# Review of minibinder substitutions against an Actinomycetes peptidase

Target peptidase: MPPTLPGSLTRSQFFDMLVIANARSIRKGFPSVADWEFAVEDVPPSDPAPWERQAPVLARTFTGRAGSGLKPRVVLYRIPLSVRASNRRDLAKIIRLALVDQIASALGIAPTDVDPGYDPNGF

Starting 70-residue minibinder: SRRQRYVRLLIRLPTQWDEARFRKVFRRFKRWYRRNKGDLSLDDQESLDVFIDVANEDDPEDAAADAADD

Predicted structure:
Amino acid sequence: MPPTLPGSLTRSQFFDMLVIANARSIRKGFPSVADWEFAVEDVPPSDPAPWERQAPVLARTFTGRAGSGLKPRVVLYRIPLSVRASNRRDLAKIIRLALVDQIASALGIAPTDVDPGYDPNGF
Amino acid sequence: SRRQRYVRLLIRLPTQWDEARFRKVFRRFKRWYRRNKGDLSLDDQESLDVFIDVANEDDPEDAAADAADD
């Protein structure tokens, strides 16, 4: 094990950097979300709604109230998303898929409309 | 630690997105990384290489600006 230097990049910092990079890329390709907020928390709330499936909660979108002026906010959950990744590049892909899925679901459009390269099975 | 400062600047961007500020910080970060990469752990290098690839891949304007700065 190499020694840990002060200020070494943590897993949480790396996750957050990937969210920033992917969110930036999505905003540039899909300007409708340019003013959306993208945030990260470690774990989802411990009290999921009764209607949620038993699958792990990976992300959530808060669209605010009509007329309130609040912009949509997408929250990604670090722990559930990180455990799905096999490596650093896989994590970057998983994060991008999660962001695109949340945006597409919130807007009621196809994920490929948000991100033309969307491919959950592939690349 | 200069690496820590650039990482904190990238992570601490305001909740409101500012593309122009990101591009300035990111360009400085890339230049710093090229000069200092060999001083970082291999794990950090892999992480930062992935980050740079993701951030660069969708920004041909930054790639052109980087070439012009040479």

The site on the target was mostly helical. Nonpolar L9, F14, M17, L18, I20 and A21 lay alongside two basic clusters, one formed by R24, R27 and K28 and the other by R88, R89 and R96. All complexes were modelled, and the binding outcomes drawn from them are predictions, not measurements. Substituted residues always belong to the binder, and the incumbent is the best design at the time.

Mutant 1. F26W+D62Y replaced a phenylalanine with no lasting target contact and an aspartate salt-bridged to target R24. The mutant was predicted to bind far more weakly than the incumbent, the starting design. W26 still made no lasting contact, and Y62 hydrogen-bonded to R24. Giving up the charge pair may have been costly, as may fitting a larger ring into helix 2.

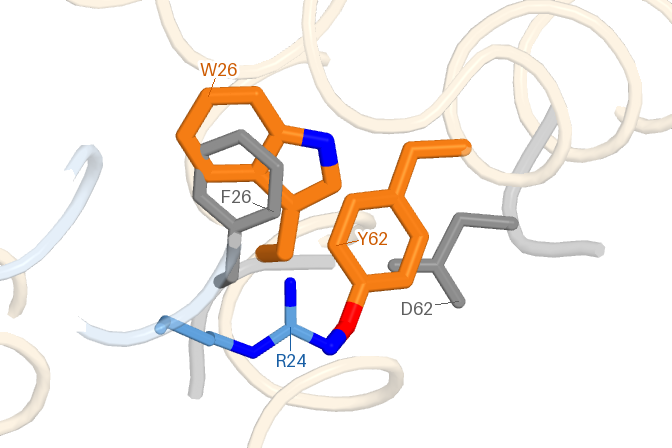
F26W+D62Y is shown with target R24, with old side chains in gray, new ones in orange and target residues in blue. These views use one predicted model apiece and draw its polar contacts as dashes; the description keeps to bonds found in a majority of the models.

Mutant 2. D58I replaced a helix 3 aspartate that hydrogen-bonded to target S25 and paired with target R96. Set against the incumbent, its computed binding was inferior. I58 lay against target A21 and S25 without those polar bonds, and the backbone of binder A55 lost its hydrogen bond to target R24. The branched side chain may have disturbed this end of the helix.

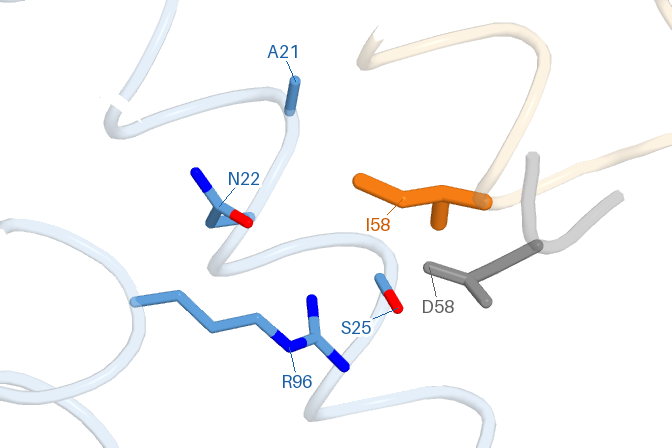
D58I is shown with target A21, N22, S25 and R96.

Mutant 3. D58P removed the same partner of target S25 and R96. The change seemed to do nothing to predicted binding and was not kept. P58 had no persistent contact, but binder E57 paired with target K28 and binder Q4 met target P6, perhaps in compensation. The aspartate itself appeared dispensable.

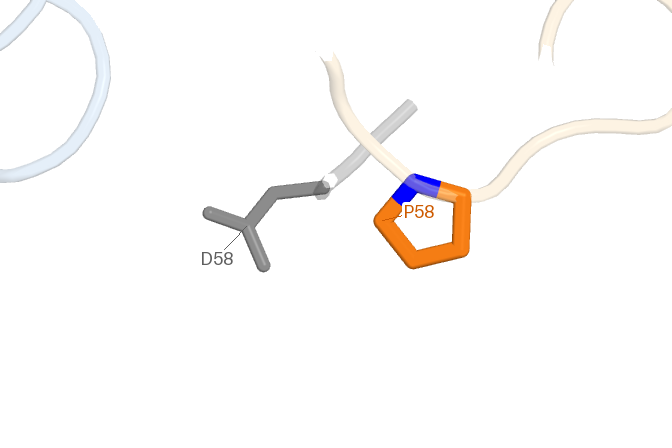
D58P is shown with the old binder laid onto the new pose and no target residue near enough to draw.

Mutant 4. Q4T+V50E changed a helix 1 glutamine resting on target G7 and a helix 3 valine nestled against target F14, R88 and R89. The pair strongly disfavored modelled binding. T4 lost its contact, while E50 kept the valine's neighbors and added a salt bridge to R89. Partly burying a carboxylate may have cost more than the bridge returned, though Q4T could share the blame.

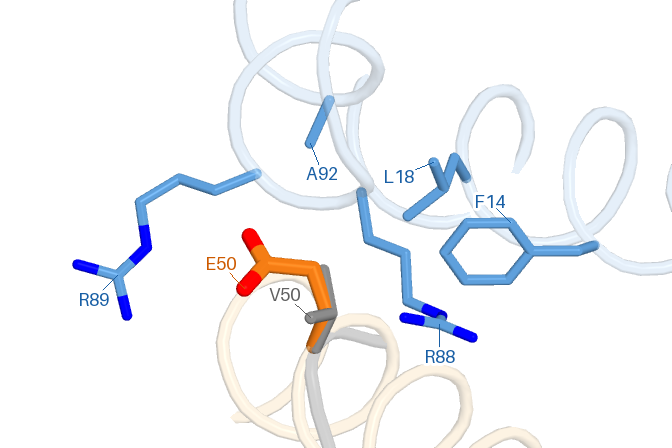
V50E is shown with target F14, L18, R88, R89 and A92.

Mutant 5. D43W+V50Y replaced an aspartate paired with target R88 and the same valine beside target F14. With these substitutions, the binder's predicted hold loosened greatly. The complex could not be placed reliably, so no contacts explain the result. Lost charge and crowding by large rings were both possible causes.

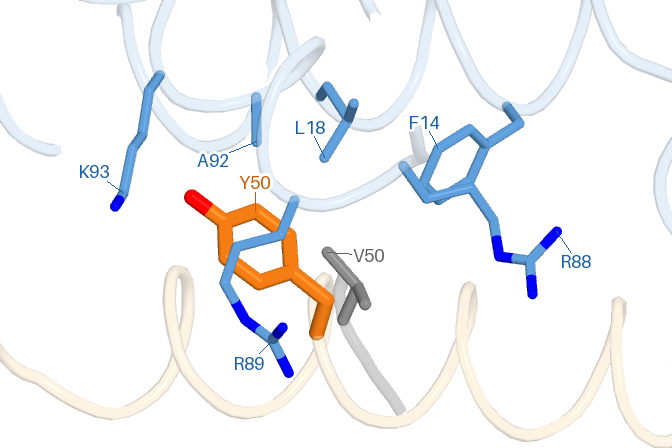
V50Y is shown with target F14, L18, R88, R89, A92 and K93.

Mutant 6. W17Q+D58A changed a loop tryptophan lying on target I20, R24 and R27, and the aspartate bonded to target S25 and R96. The modelled grip tightened, and this mutant became the incumbent. The binder shifted, leaving Q17 without a regular partner and A58 against target R24 and S25. Binder L13 reached target A23 and R27, and binder I11 traded contact with target M17 for a backbone hydrogen bond to target F38. Smaller side chains may have allowed a better seating, but neither substitution was tested alone.

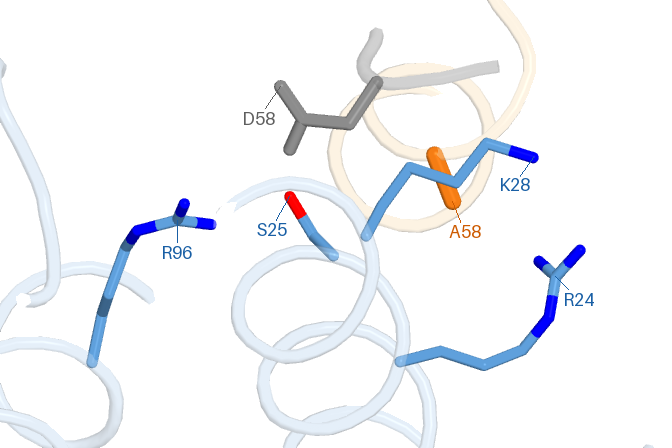
D58A is shown with target R24, S25, K28 and R96.

Mutant 7. A55G removed a helix 3 methyl group from a residue that only grazed target A21 and R24. Binding was expected to be on par with the incumbent, which stayed. G55 grazed the same residues, suggesting that the methyl contributed little. New contacts elsewhere, including binder F22 with target I20, brought no evident benefit.

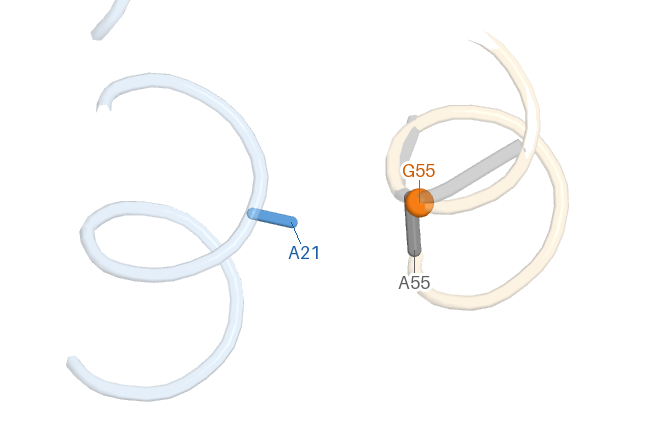
A55G is shown with target A21.

Mutant 8. R3L replaced a helix 1 arginine that had touched target G7 at the start but had no stable contact in the incumbent. Predicted binding proved superior, and the substitution was carried forward. L3 only brushed target G7 and L9, but the binder shifted again, giving up the I11 and L13 contacts gained in mutant 6. Binder Q4 now hydrogen-bonded to target Q13 and the S8 backbone, and binder V7 met target L9. The gain probably came from this resettling of helix 1.

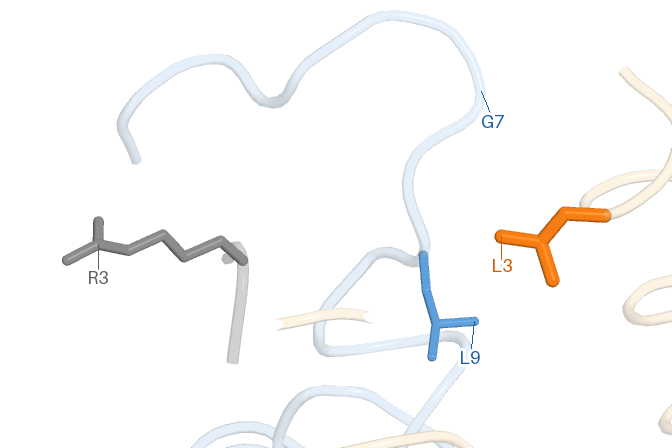
R3L is shown with target G7 and L9, the old binder laid onto the new pose.

Mutant 9. P14G+A55G changed a helix 1 proline whose backbone hydrogen-bonded to target R27, and the alanine near target A21 and R24. The change seemed to help predicted binding, and both substitutions entered the incumbent. The glycines made only glancing contacts, but binder I11 reached target I20 and binder Q17 hydrogen-bonded to R27. Binder R23 also no longer sat near target R24 and K28, plausibly easing repulsion. P14G was the likelier contributor, although A55G had been tested alone only on an earlier incumbent.

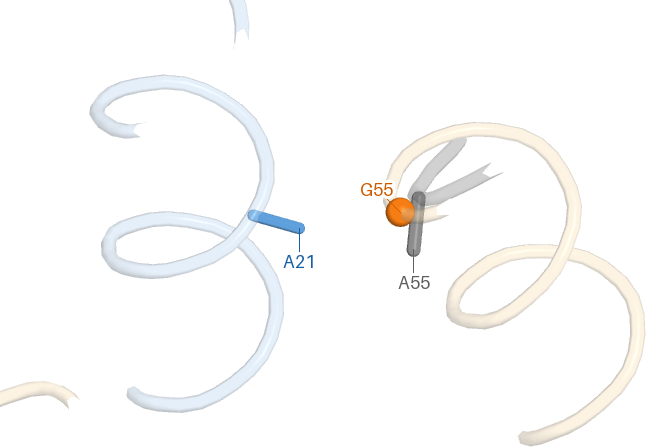
A55G is shown beside target A21.

Mutant 10. D59S+A64G replaced a loop aspartate paired with target R24 and K28, and a helix 4 alanine with no regular target partner. The pair had a neutral influence on computed binding and was dropped. S59 hydrogen-bonded to R24, perhaps partly replacing the salt bridges, and G64 remained unengaged.

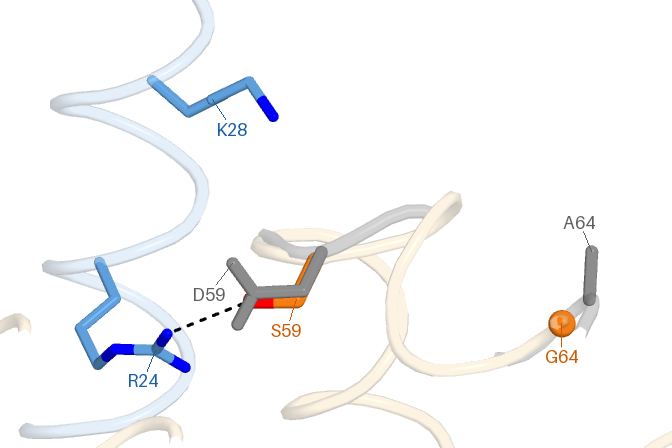
D59S+A64G is shown with target R24 and K28.

Mutant 11. E46D shortened a helix 3 glutamate salt-bridged to target R88. With it, the predicted hold was essentially unchanged, and the incumbent stood. D46 kept the packing and the bridge, so either acid apparently had enough reach.

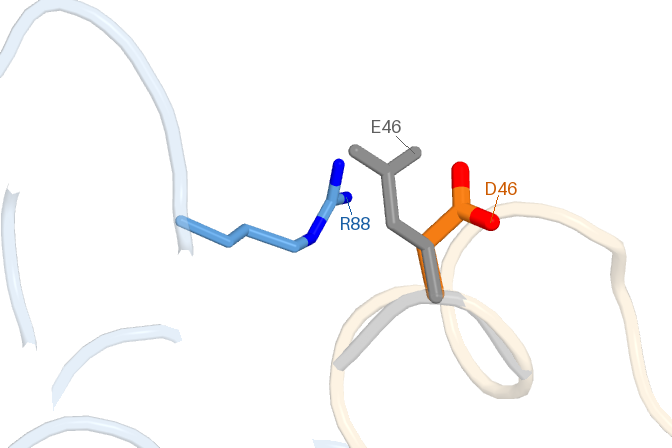
E46D is shown with target R88.

Mutant 12. L10R+F51G changed a helix 1 leucine that skimmed target I20 and a helix 3 phenylalanine seated on target M17 and A21. The modelled grip loosened sharply. The binder took a different pose, with R10 paired to target E37 but close to the like charge of target R73. G51 scarcely reached target L18 and A21. Stripping the ring from the nonpolar patch was a likely cause, though the substitutions were not separated.

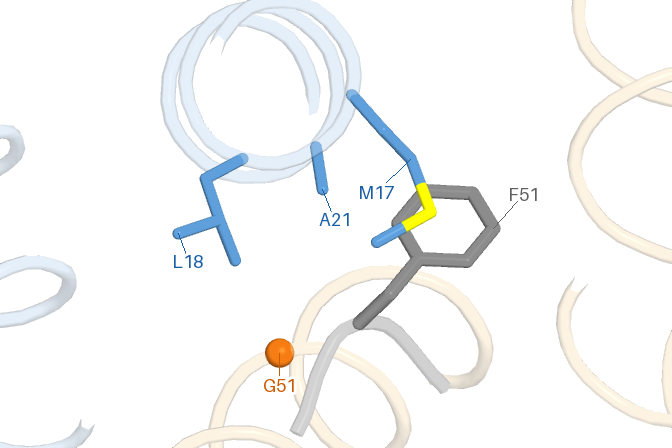
F51G is shown with target M17, L18 and A21.

Mutant 13. E46D+E57S altered the glutamate paired with target R88 and another that bonded to target S25 and R96. The mutant was predicted to bind about as well as the incumbent and was not adopted. D46 kept its bridge, while S57 retained the S25 hydrogen bond but lost R96. New contacts from binder A58 to target S25 and K28 may have offset that loss.

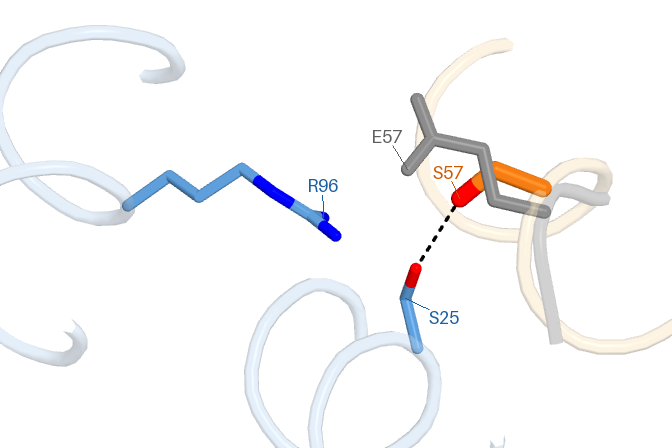
E57S is shown with target S25 and R96.

Mutant 14. V50I enlarged the valine against target F14, R88 and R89. Its computed binding was indistinguishable from that of the incumbent, which was retained. I50 touched the same residues, suggesting room for a slightly larger aliphatic side chain but no reward for it.

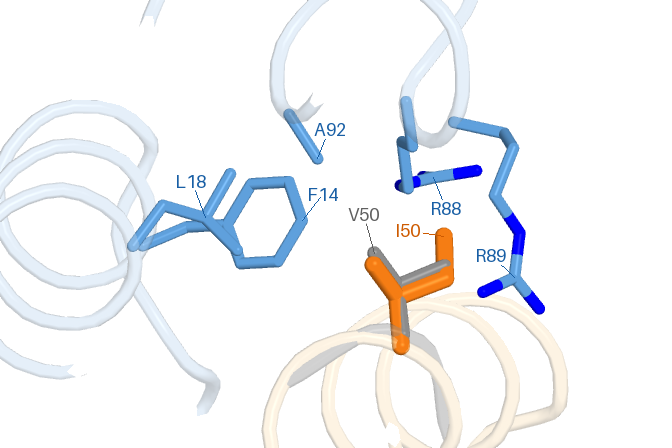
V50I is shown with target F14, L18, R88, R89 and A92.

Mutant 15. S47N+E57I changed a helix 3 serine that touched target F14 and hydrogen-bonded to target R88, and the glutamate at target S25 and R96. The change seemed to make no difference to predicted binding and was set aside. N47 preserved the hydrogen bond and also reached target L9, while I57 merely rested on S25. Added packing may have balanced the lost polar bonds.

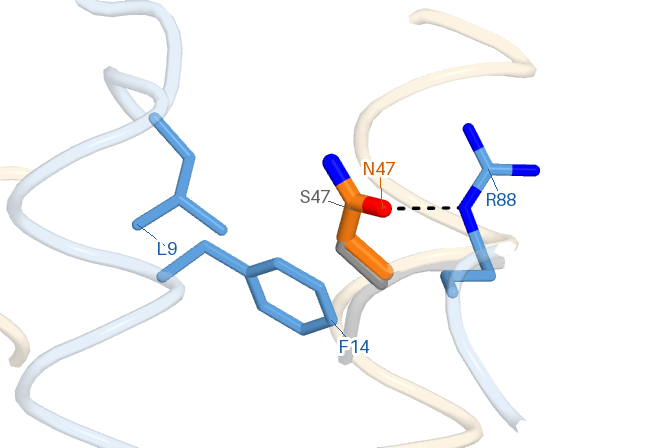
S47N is shown with target L9, F14 and R88.

Mutant 16. V50I+V54I enlarged two helix 3 valines, the first against target F14, R88 and R89, the second against target A21 and N22. Their influence on modelled binding was neutral, leaving the incumbent in place. Each isoleucine kept the valine's partners, so the extra carbons apparently filled no useful space.

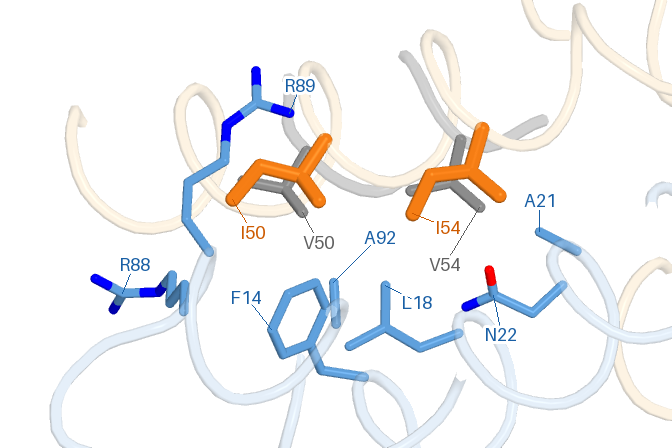
V50I+V54I is shown with target F14, L18, A21, N22, R88, R89 and A92.

The best design was mutant 9, carrying R3L+P14G+W17Q+A55G+D58A. It was predicted to bind far better than the start, with a confidently modelled interface.

Final sequence: SRLQRYVRLLIRLGTQQDEARFRKVFRRFKRWYRRNKGDLSLDDQESLDVFIDVGNEADPEDAAADAADD

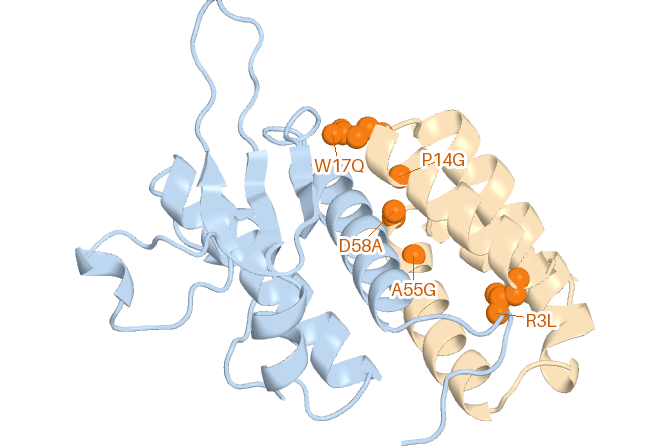
The final complex is shown with the target in pale blue, the binder in pale orange and side chains that differ from the start as orange spheres.

The predictions favored a binder that covered the target's nonpolar patch with V7, I11, F22, V50, F51 and V54. Valine or isoleucine served at 50 and 54. Acids faced the basic clusters: binder D43 and E46 at target R88, D53 at R89, E57 at R96, and E19 and D59 around R24. Those at 57 and 59 appeared replaceable. The favored edges of the binder had leucine at 3, hydrogen-bonding glutamines at 4 and 17, and small residues at 14, 55 and 58, though only the leucine's benefit was isolated.

The predictions argued against isoleucine at 58. On the less certain evidence of paired substitutions, they also argued against glutamate or tyrosine at 50, losing the F51 ring, and exchanging the acids at 43 or 62 for aromatics.